Side-chain substitutions in a minibinder against a flavodoxin-like domain

The target was a flavodoxin-like domain-containing protein from an unclassified Methanosphaera, and the sequence used may be only one domain of it.

Target sequence: MRNLIIYYSYSGKTCLVVNTMKKELNSHVMDIADFNIHKTLLEYMFPTVIDSAITNHYVIHTDYYDTIFIGTPVWFGSITPAIHKVIKDLDLKGKNVILFNTMKIAGADHAIKRAKKVVEKQGANVIAAFTINTNTNKNNIIQSTINTINELKQKNIITS

The binder was a three-helix minibinder of 64 residues.

Starting sequence: MLSKEEYREKKAEMISLLNDALQLMRKNGDNPASAEEILERWKERDPELYEKFMKLYEEVKARQ

Computed backbone of the complex, before any changes:
């Protein structure tokens, strides 16, 4: 099972959740905050392939992965319009998507609902969504993240 | 010679290693602004990961 986690590193607690998920899923990760840095290096290292096609699709290579986890704050209030456009340009047609939120704020459920509409409009299959409460200590964050991933495995939403 | 599937796998791993390196650089207060600076800081911070990345890069580049 090939997993990718797409997220925006707006806090150290979000990174803790994502790093825990990475280990439990044996997944690749993509921090959208680093998108321009990724693009800069890849354009330097592959100059004979550089054109408009090396853009978002080359950096975020979705066709390799079976399941894509997408952090919902990446679209609302915490990212630039340019990063929002990167997510909207992803090729998610027929792709299994799991949405997650690492913020415990009044808008968290709304952020998941809005993200679901955006990715479903791109043809994605949203197969699950979850929130990790990060307003607690590090050990509780790690354990609740592990428990959530194990629940997805037990429900056969993802495979080990 | 890389098959089409091996190429996709190695490219995906290569890009994922870059993300790991950038996370490490951020933890150390690095703020690279150019491709050369990214590679220099990476080699300084984690030479083993850097060499793994460069090996993947050479394999991916050779297919192109």
């Amino acid at each position: 099972m090939r997993n990718l986690i797409i997220y925006y590193s707006y806090s150290g607690k979000t990174c803790l959740v994502v790093n825990t998920m990475k280990k439990e899923l044996n997944s690749h990760v993509m921090d959208i905050a680093d998108f321009n840095i990724h693009k800069t290096l890849l354009e330097y290292m592959f100059p004979t392939v550089i054109d408009s096609a090396i853009t978002n699709h080359y950096v975020i290579h979705t066709d390799y992965y079976d399941t894509i986890f997408i952090g919902t704050p990446v679209w609302f209030g915490s990212i630039t319009p340019a990063i929002h456009k990167v997510i909207k340009d992803l090729d998610l047609k027929g792709k299994n998507v799991i949405l997650f939120n690492t913020m415990k704020i009044a808008g968290a459920d709304h952020a998941i609902k809005r993200a679901k509409k955006v990715v479903e409009k791109q043809g994605a299959n949203v197969i699950a969504a979850f929130t990790i409460n990060t307003n607690t200590n590090k050990n509780n964050i790690i354990q609740s993240t592990i428990n959530t991933i194990n629940e997805l495995k037990q429900k056969n939403i993802i495979t080990s | 010679m890389l098959s089409k599937e091996e190429y996709r796998e190695k490219k995906a791993e290569m890009i994922s290693l870059l993300n790991d390196a950038l996370q490490l650089m951020r933890k150390n207060g690095d703020n690279p602004a150019s491709a050369e600076e990214i590679l220099e800081r990476w080699k300084e911070r984690d030479p083993e990961l850097y060499e793994k990345f460069m090996k993947l890069y050479e394999e991916v580049k050779a297919r192109q």

The site on the target took in a strand around His28 to Asp31, a helical stretch from Ile37 to Met45 with the adjoining Phe46, and the segment from Tyr58 to Tyr65. All structures and all changes in binding were predicted by computation, and none was checked by measurement. Each trial made substitutions in the best design so far, initially the starting sequence, and was compared with it. They were carried forward only where stated.

Trial 1. Tyr7Ser/Ala12Ile/Leu39Phe gave a large predicted loss. In binder helix 1, Tyr7 had grazed target Tyr58 and Ala12 had rested against target Tyr64, while Leu39 in helix 2 had met target Leu41. The variant could not be placed reliably. Crowding by the larger isoleucine or phenylalanine was plausible, but neither was tested alone.

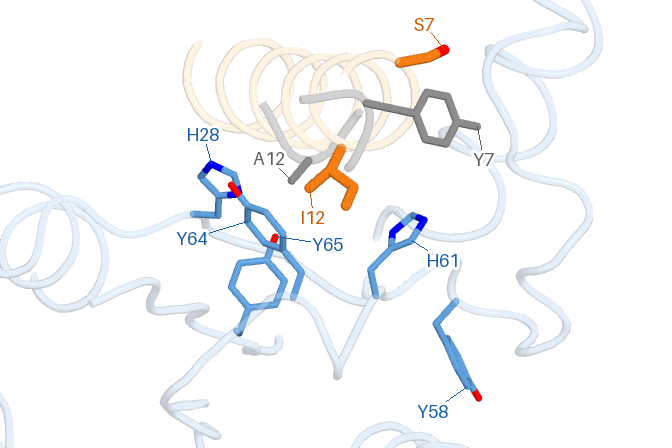
Ala12Ile and Tyr7Ser near target Tyr58, His61 and Tyr64, with old side chains gray, new ones orange and target residues blue. The close-ups each come from a single predicted structure, whose polar contacts are dashed; a bond that most other predictions lack is treated as absent in the text.

Trial 2. Leu18Asn, in helix 1, was strongly disfavored by the calculation. The leucine had lain against target His38 and Leu41, and with asparagine no dependable binding geometry emerged. Since the two are similar in size, the likely cause was polarity: burying an amide is costly unless it finds hydrogen-bond partners.

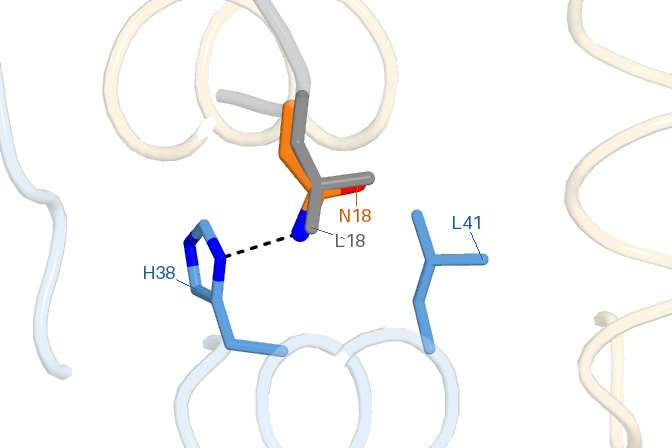
Leu18Asn beside target His38 and Leu41.

Trial 3. Asn19Pro/Arg26His/Phe53Leu made a far poorer predicted binder. In helix 1, Asn19 had touched target Val29 and hydrogen-bonded to the Asp31 backbone, and Arg26 had formed salt bridges with target Asp31 and Asp34. Phe53 in helix 3 had contacted target Met45. The variant's position was uncertain. Proline disrupts helices and histidine is mostly uncharged, so either could have contributed.

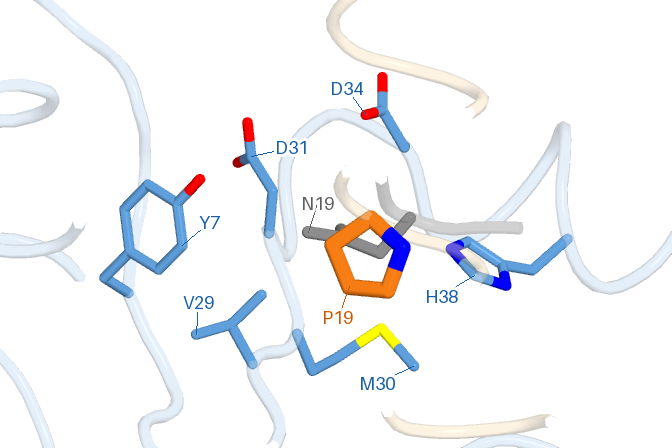
Asn19Pro, overlaid on the earlier pose, near target Val29, Met30 and Asp31.

Trial 4. Ala12Leu/Asp20Glu/Leu22Val, all in helix 1, was much inferior by the score. Ala12 had adjoined target Tyr64, Asp20 had paired with target Lys22, and Leu22 had covered target Asp34 and Ile37. No convincing complex was obtained. Glutamate preserved the charge, which made added bulk at position 12 or shorter reach at position 22 the more natural suspects.

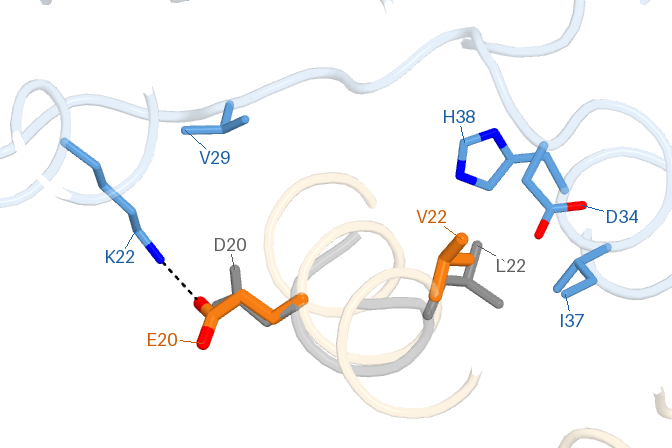
Leu22Val and Asp20Glu with target Lys22, Asp34 and Ile37.

Trial 5. Gln23His, in helix 1, brought a predicted loss. The glutamine had hydrogen-bonded to target Asn19, whereas the histidine bonded to target Asp31. Elsewhere, binder Asn19 lost contact with target Val29, and binder Gln64 lost its hydrogen bond to target Tyr58. In this setting the new bond apparently did not repay those losses.

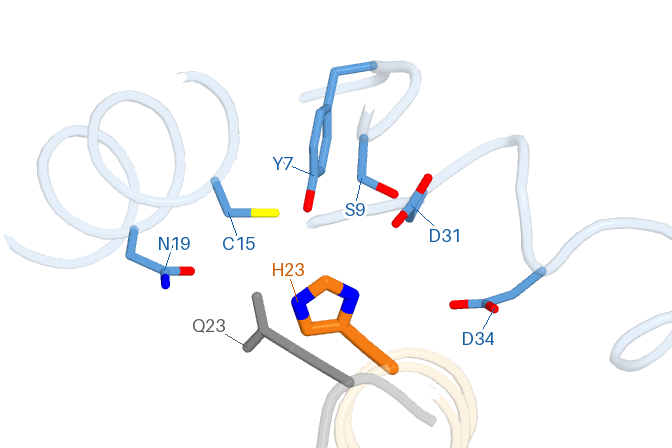
Gln23His among target Tyr7, Asn19 and Asp31.

Trial 6. The calculation disfavored Glu13Asp/Ile15Met/Leu18Phe, all in helix 1. Asp13 hydrogen-bonded to target His28, which the glutamate had only brushed. Met15 kept the isoleucine's contact with target Leu42 and added His38, while Phe18 added target Ile37 to His38 and Leu41. Binder Lys11 and Leu39 also gained contacts, although binder Ile38 parted from target Leu41. The mostly richer contacts did not explain the result.

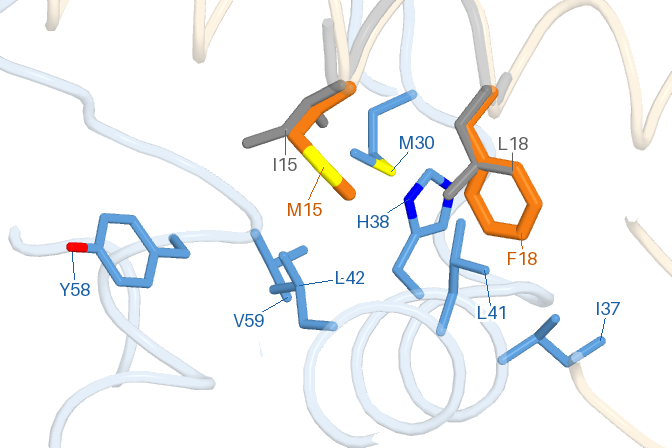
Ile15Met and Leu18Phe facing target Ile37, His38, Leu41 and Leu42.

Trial 7. Leu22Trp produced a large predicted loss. This helix 1 leucine had sat against target Asp34 and Ile37, and the tryptophan variant had no well-defined placement. Both side chains are hydrophobic, so the inference was that the broad, rigid indole did not fit the space.

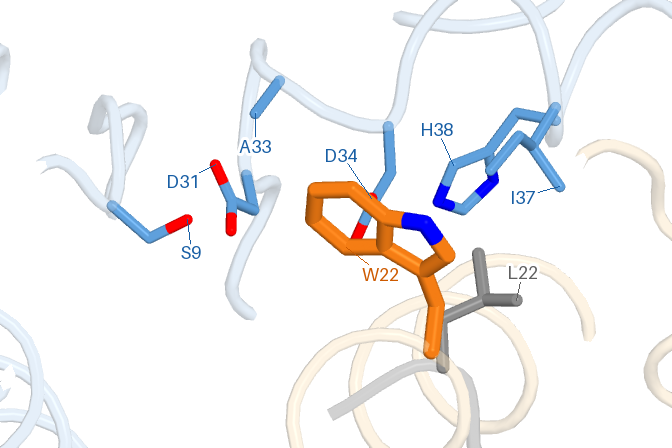
Leu22Trp, overlaid on the earlier pose, near target Asp34, Ile37 and His38.

Trial 8. Met14Gln/Gln23Glu/Arg26Glu, all in helix 1, was a much poorer predicted binder. Met14 had contacted target Phe46, Gln23 had bonded to target Asn19, and Arg26 had bridged target Asp31 and Asp34. The complex could not be modelled with confidence. Two new carboxylates near these aspartates would be expected to repel them, and glutamine probably suited the phenyl ring less well than methionine.

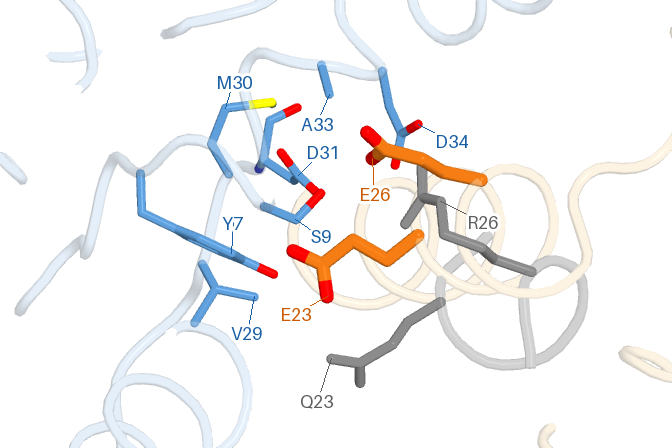
Arg26Glu and Gln23Glu, overlaid on the earlier pose, near target Asp31 and Asp34.

Trial 9. Tyr57Leu, in helix 3, was inferior by the score. The tyrosine had lain against target Met45 and Phe46 and hydrogen-bonded to the Met45 backbone. With leucine, the binder's placement became unreliable. Leucine lacks both the ring and the hydroxyl, so their contributions could not be separated.

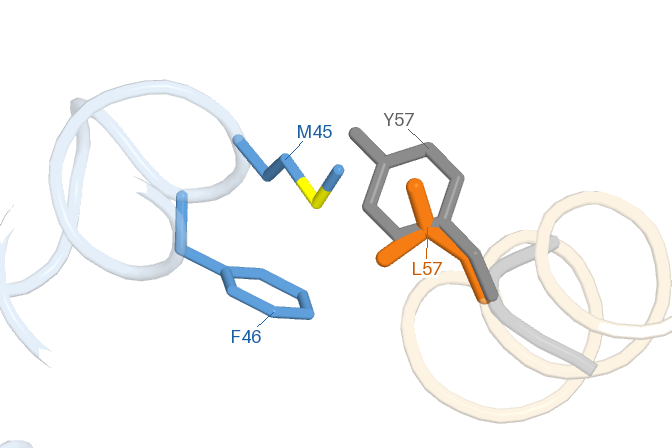
Tyr57Leu beside target Met45 and Phe46.

Trial 10. Ala12His/Leu18Tyr/Val60Trp was heavily disfavored by the calculation. Ala12 and Leu18 in helix 1 had met target Tyr64 and the His38–Leu41 pair, respectively, and Val60 in helix 3 had met target Phe46. No trustworthy arrangement was found. Each substitution put a larger aromatic side chain at an existing contact, which suggested overcrowding.

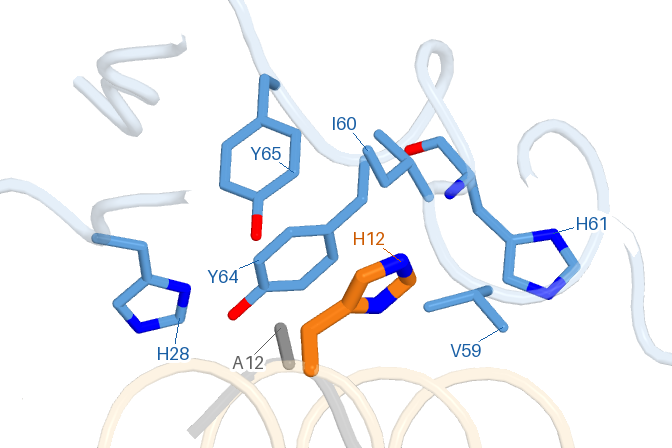
Ala12His near target His28, His61, Tyr64 and Tyr65.

Trial 11. Arg8Lys/Ser16Asp/Glu36Lys gave a predicted gain. In helix 1, Arg8 had touched target Tyr64 and bonded to the Asp63 backbone, but lay near the like charge of target Arg2. Lys8 instead formed a salt bridge with Asp63. Asp16 kept the serine's contact with target His28 and added a salt bridge to Lys22 and a hydrogen bond to the Val29 backbone. In helix 2, position 36 stayed against target Tyr44. Better charge pairing was the likely explanation, and all three substitutions were carried forward.

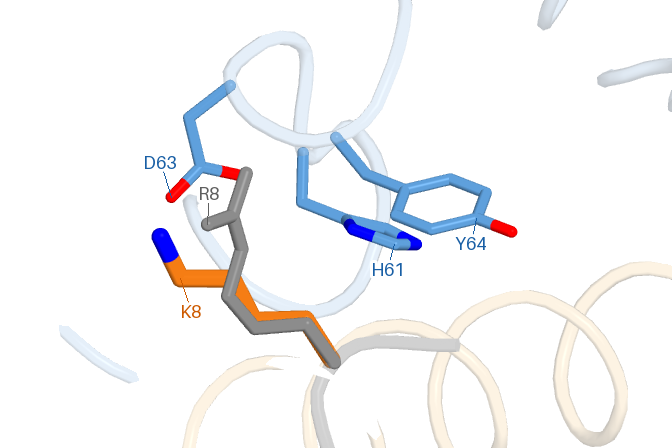
Arg8Lys with target His61, Asp63 and Tyr64.

Trial 12. Ile15Ala, in helix 1, was favored by the calculation. The isoleucine had by then been resting on target His61, whereas alanine only skimmed target His38, Val59 and His61. Meanwhile, binder Lys8 gained packing against target Asp63, and binder Phe53 reached target Leu41. Removing bulk may have let the surrounding surfaces settle together. Ala15 was retained.

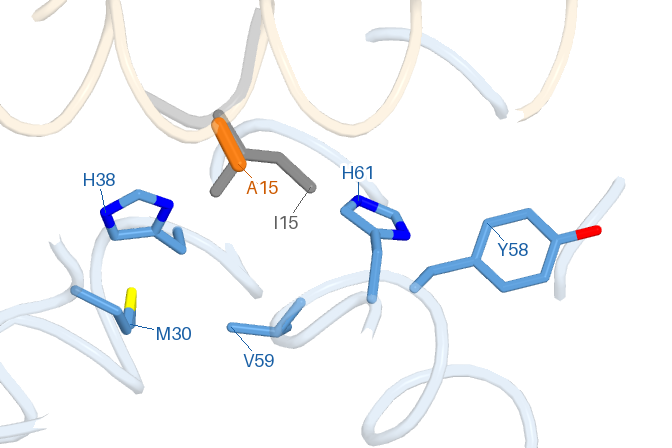
Ile15Ala among target His38, Val59 and His61.

Trial 13. Ala35Gly/Phe53Pro/Tyr57Phe led to a large predicted loss. Ala35 in helix 2 had nestled against target Leu41 and Tyr44. In helix 3, Phe53 had covered target Leu41 and Met45, and Tyr57 had contacted target Met45 and Phe46. The variant's pose was unresolved. Glycine and proline both tend to destabilize helices, and phenylalanine cannot make the tyrosine's hydrogen bond to the Met45 backbone, so any of the three could have mattered.

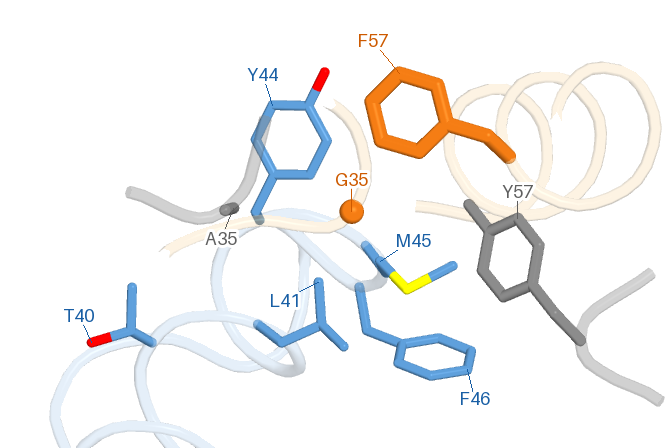
Tyr57Phe and Ala35Gly, overlaid on the earlier pose, with target Leu41, Tyr44, Met45 and Phe46.

Trial 14. Arg26Lys/Ala35Met/Phe53Leu, one substitution per helix, was far inferior by the score. Arg26 had paired with target Asp31 and Asp34, Ala35 had met target Leu41 and Tyr44, and Phe53 had met target Leu41 and Met45. No credible binding mode emerged. Charge and hydrophobic character were conserved, which pointed to shape, perhaps a methionine too long for the alanine's space.

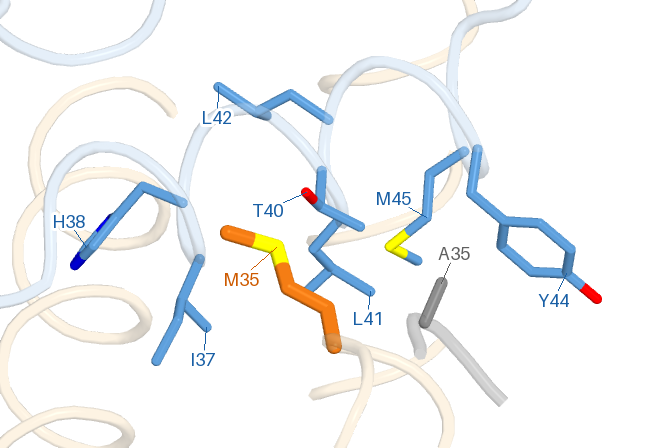
Ala35Met, overlaid on the earlier pose, near target Thr40, Leu41 and Tyr44.

Trial 15. Lys11Met/Asn19Thr/Gln23His, all in helix 1, made a better predicted binder. Position 11 moved from target His61 to Phe46, a suitable nonpolar partner for methionine. Thr19 still touched target Val29, and its hydrogen bond went to that residue's backbone instead of Asp31's. His23 replaced the glutamine's bond, by then to target Tyr7, with one to Asp31, and leaned on target Tyr10. Binder Lys8 and Gln64 lost some packing. Gln23His alone had been disfavored in trial 5, so its effect may have depended on its neighbors, or the other substitutions may have outweighed it. All three were kept.

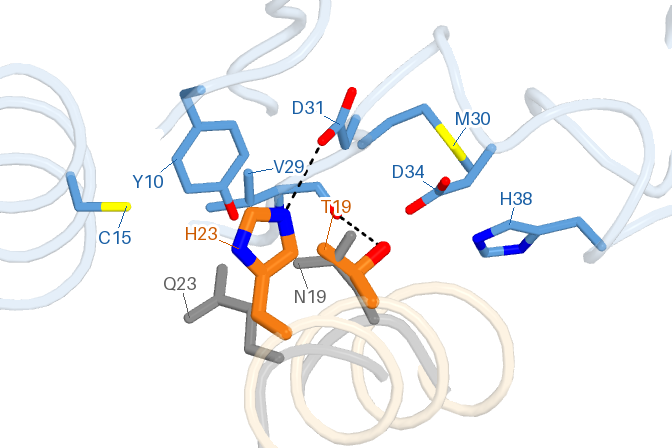
Asn19Thr and Gln23His with target Tyr10, Val29 and Asp31.

Trial 16. Glu5Lys/Leu18Val/Asp20Tyr, all in helix 1, was a poorer predicted binder. Glu5 and Asp20 had formed salt bridges with target Arg2 and Lys22, and neither replacement made a lasting contact. Val18 still met target His38 and Leu41. Binder Thr19 and Leu39 gained contacts, while binder His23, Lys36 and Ile38 lost some. The missing salt bridges offered the simplest explanation.

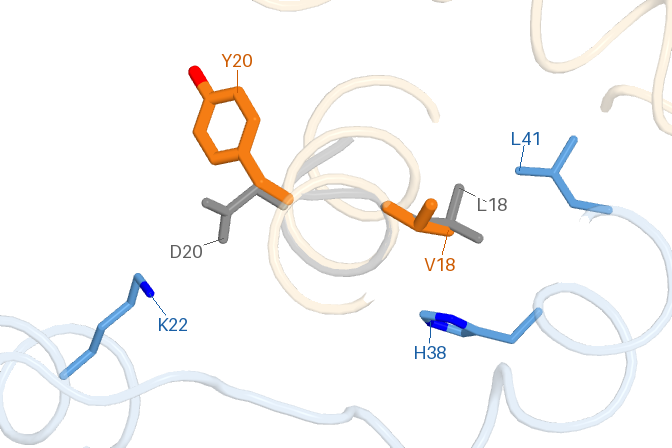
Leu18Val and Asp20Tyr with target Lys22, His38 and Leu41.

Trial 17. Ala12Trp/Leu22Met/Lys36Arg was strongly disfavored by the calculation. In helix 1, Trp12 exchanged the alanine's contact with target Tyr64 for Leu4, Met30, Val59, Ile60, His61 and Tyr65, also bonding to the His61 backbone. Met22 stayed on target Asp34 and Ile37, while Arg36 in helix 2 largely withdrew from target Tyr44. Binder Thr19 traded its bond to the target Val29 backbone for one to His38. Accommodating the indole may have distorted the site, although the contacts alone did not account for so large a loss.

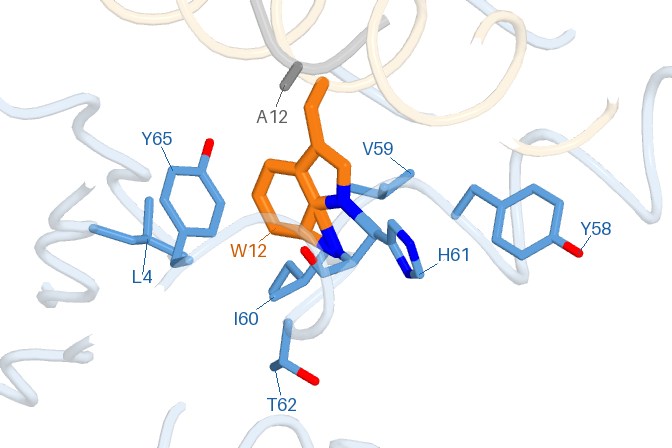
Ala12Trp among target Leu4, Val59, Ile60, His61 and Tyr65.

The best design overall came from trial 15 and carried Arg8Lys/Lys11Met/Ile15Ala/Ser16Asp/Asn19Thr/Gln23His/Glu36Lys. It was a far better predicted binder than the starting design, and its interface was modelled with confidence.

Final sequence: MLSKEEYKEKMAEMADLLTDALHLMRKNGDNPASAKEILERWKERDPELYEKFMKLYEEVKARQ

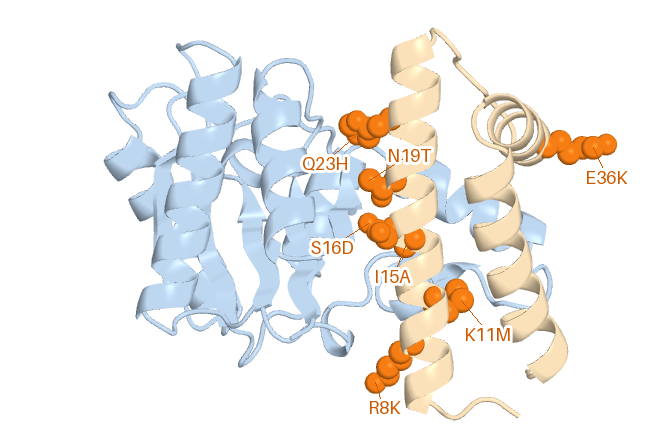
The final complex, with the target pale blue, the binder pale orange and the substituted side chains as orange spheres.

The predictions favored a binder with a closely fitted nonpolar face. Binder Leu18 and Leu22 covered target Ile37, His38 and Leu41, while binder Ala35, Leu39 and Phe53 gathered around target Leu41, Tyr44 and Met45. Binder Met11, Met14, Tyr57 and Val60 surrounded target Phe46. Single substitutions supported leucine at positions 18 and 22, tyrosine at 57 and the small alanine at 15. Every variant that enlarged Ala12 was strongly disfavored, though each also carried other substitutions.

Around this face, the predictions favored complementary charge: acidic binder residues at 5, 16 and 20 for target Arg2 and Lys22, and basic ones at 8 and 26 for target Asp63 and Asp34. Binder Asp16 and Thr19 bonded to the target Val29 backbone, and His23 to target Asp31. Evidence for these polar positions came mostly from combined substitutions. The calculations argued against an amide at 18, an indole at 22 and, less directly, prolines within helices or acids facing target Asp31 and Asp34. Additional contacts were not in themselves a sign of stronger predicted binding.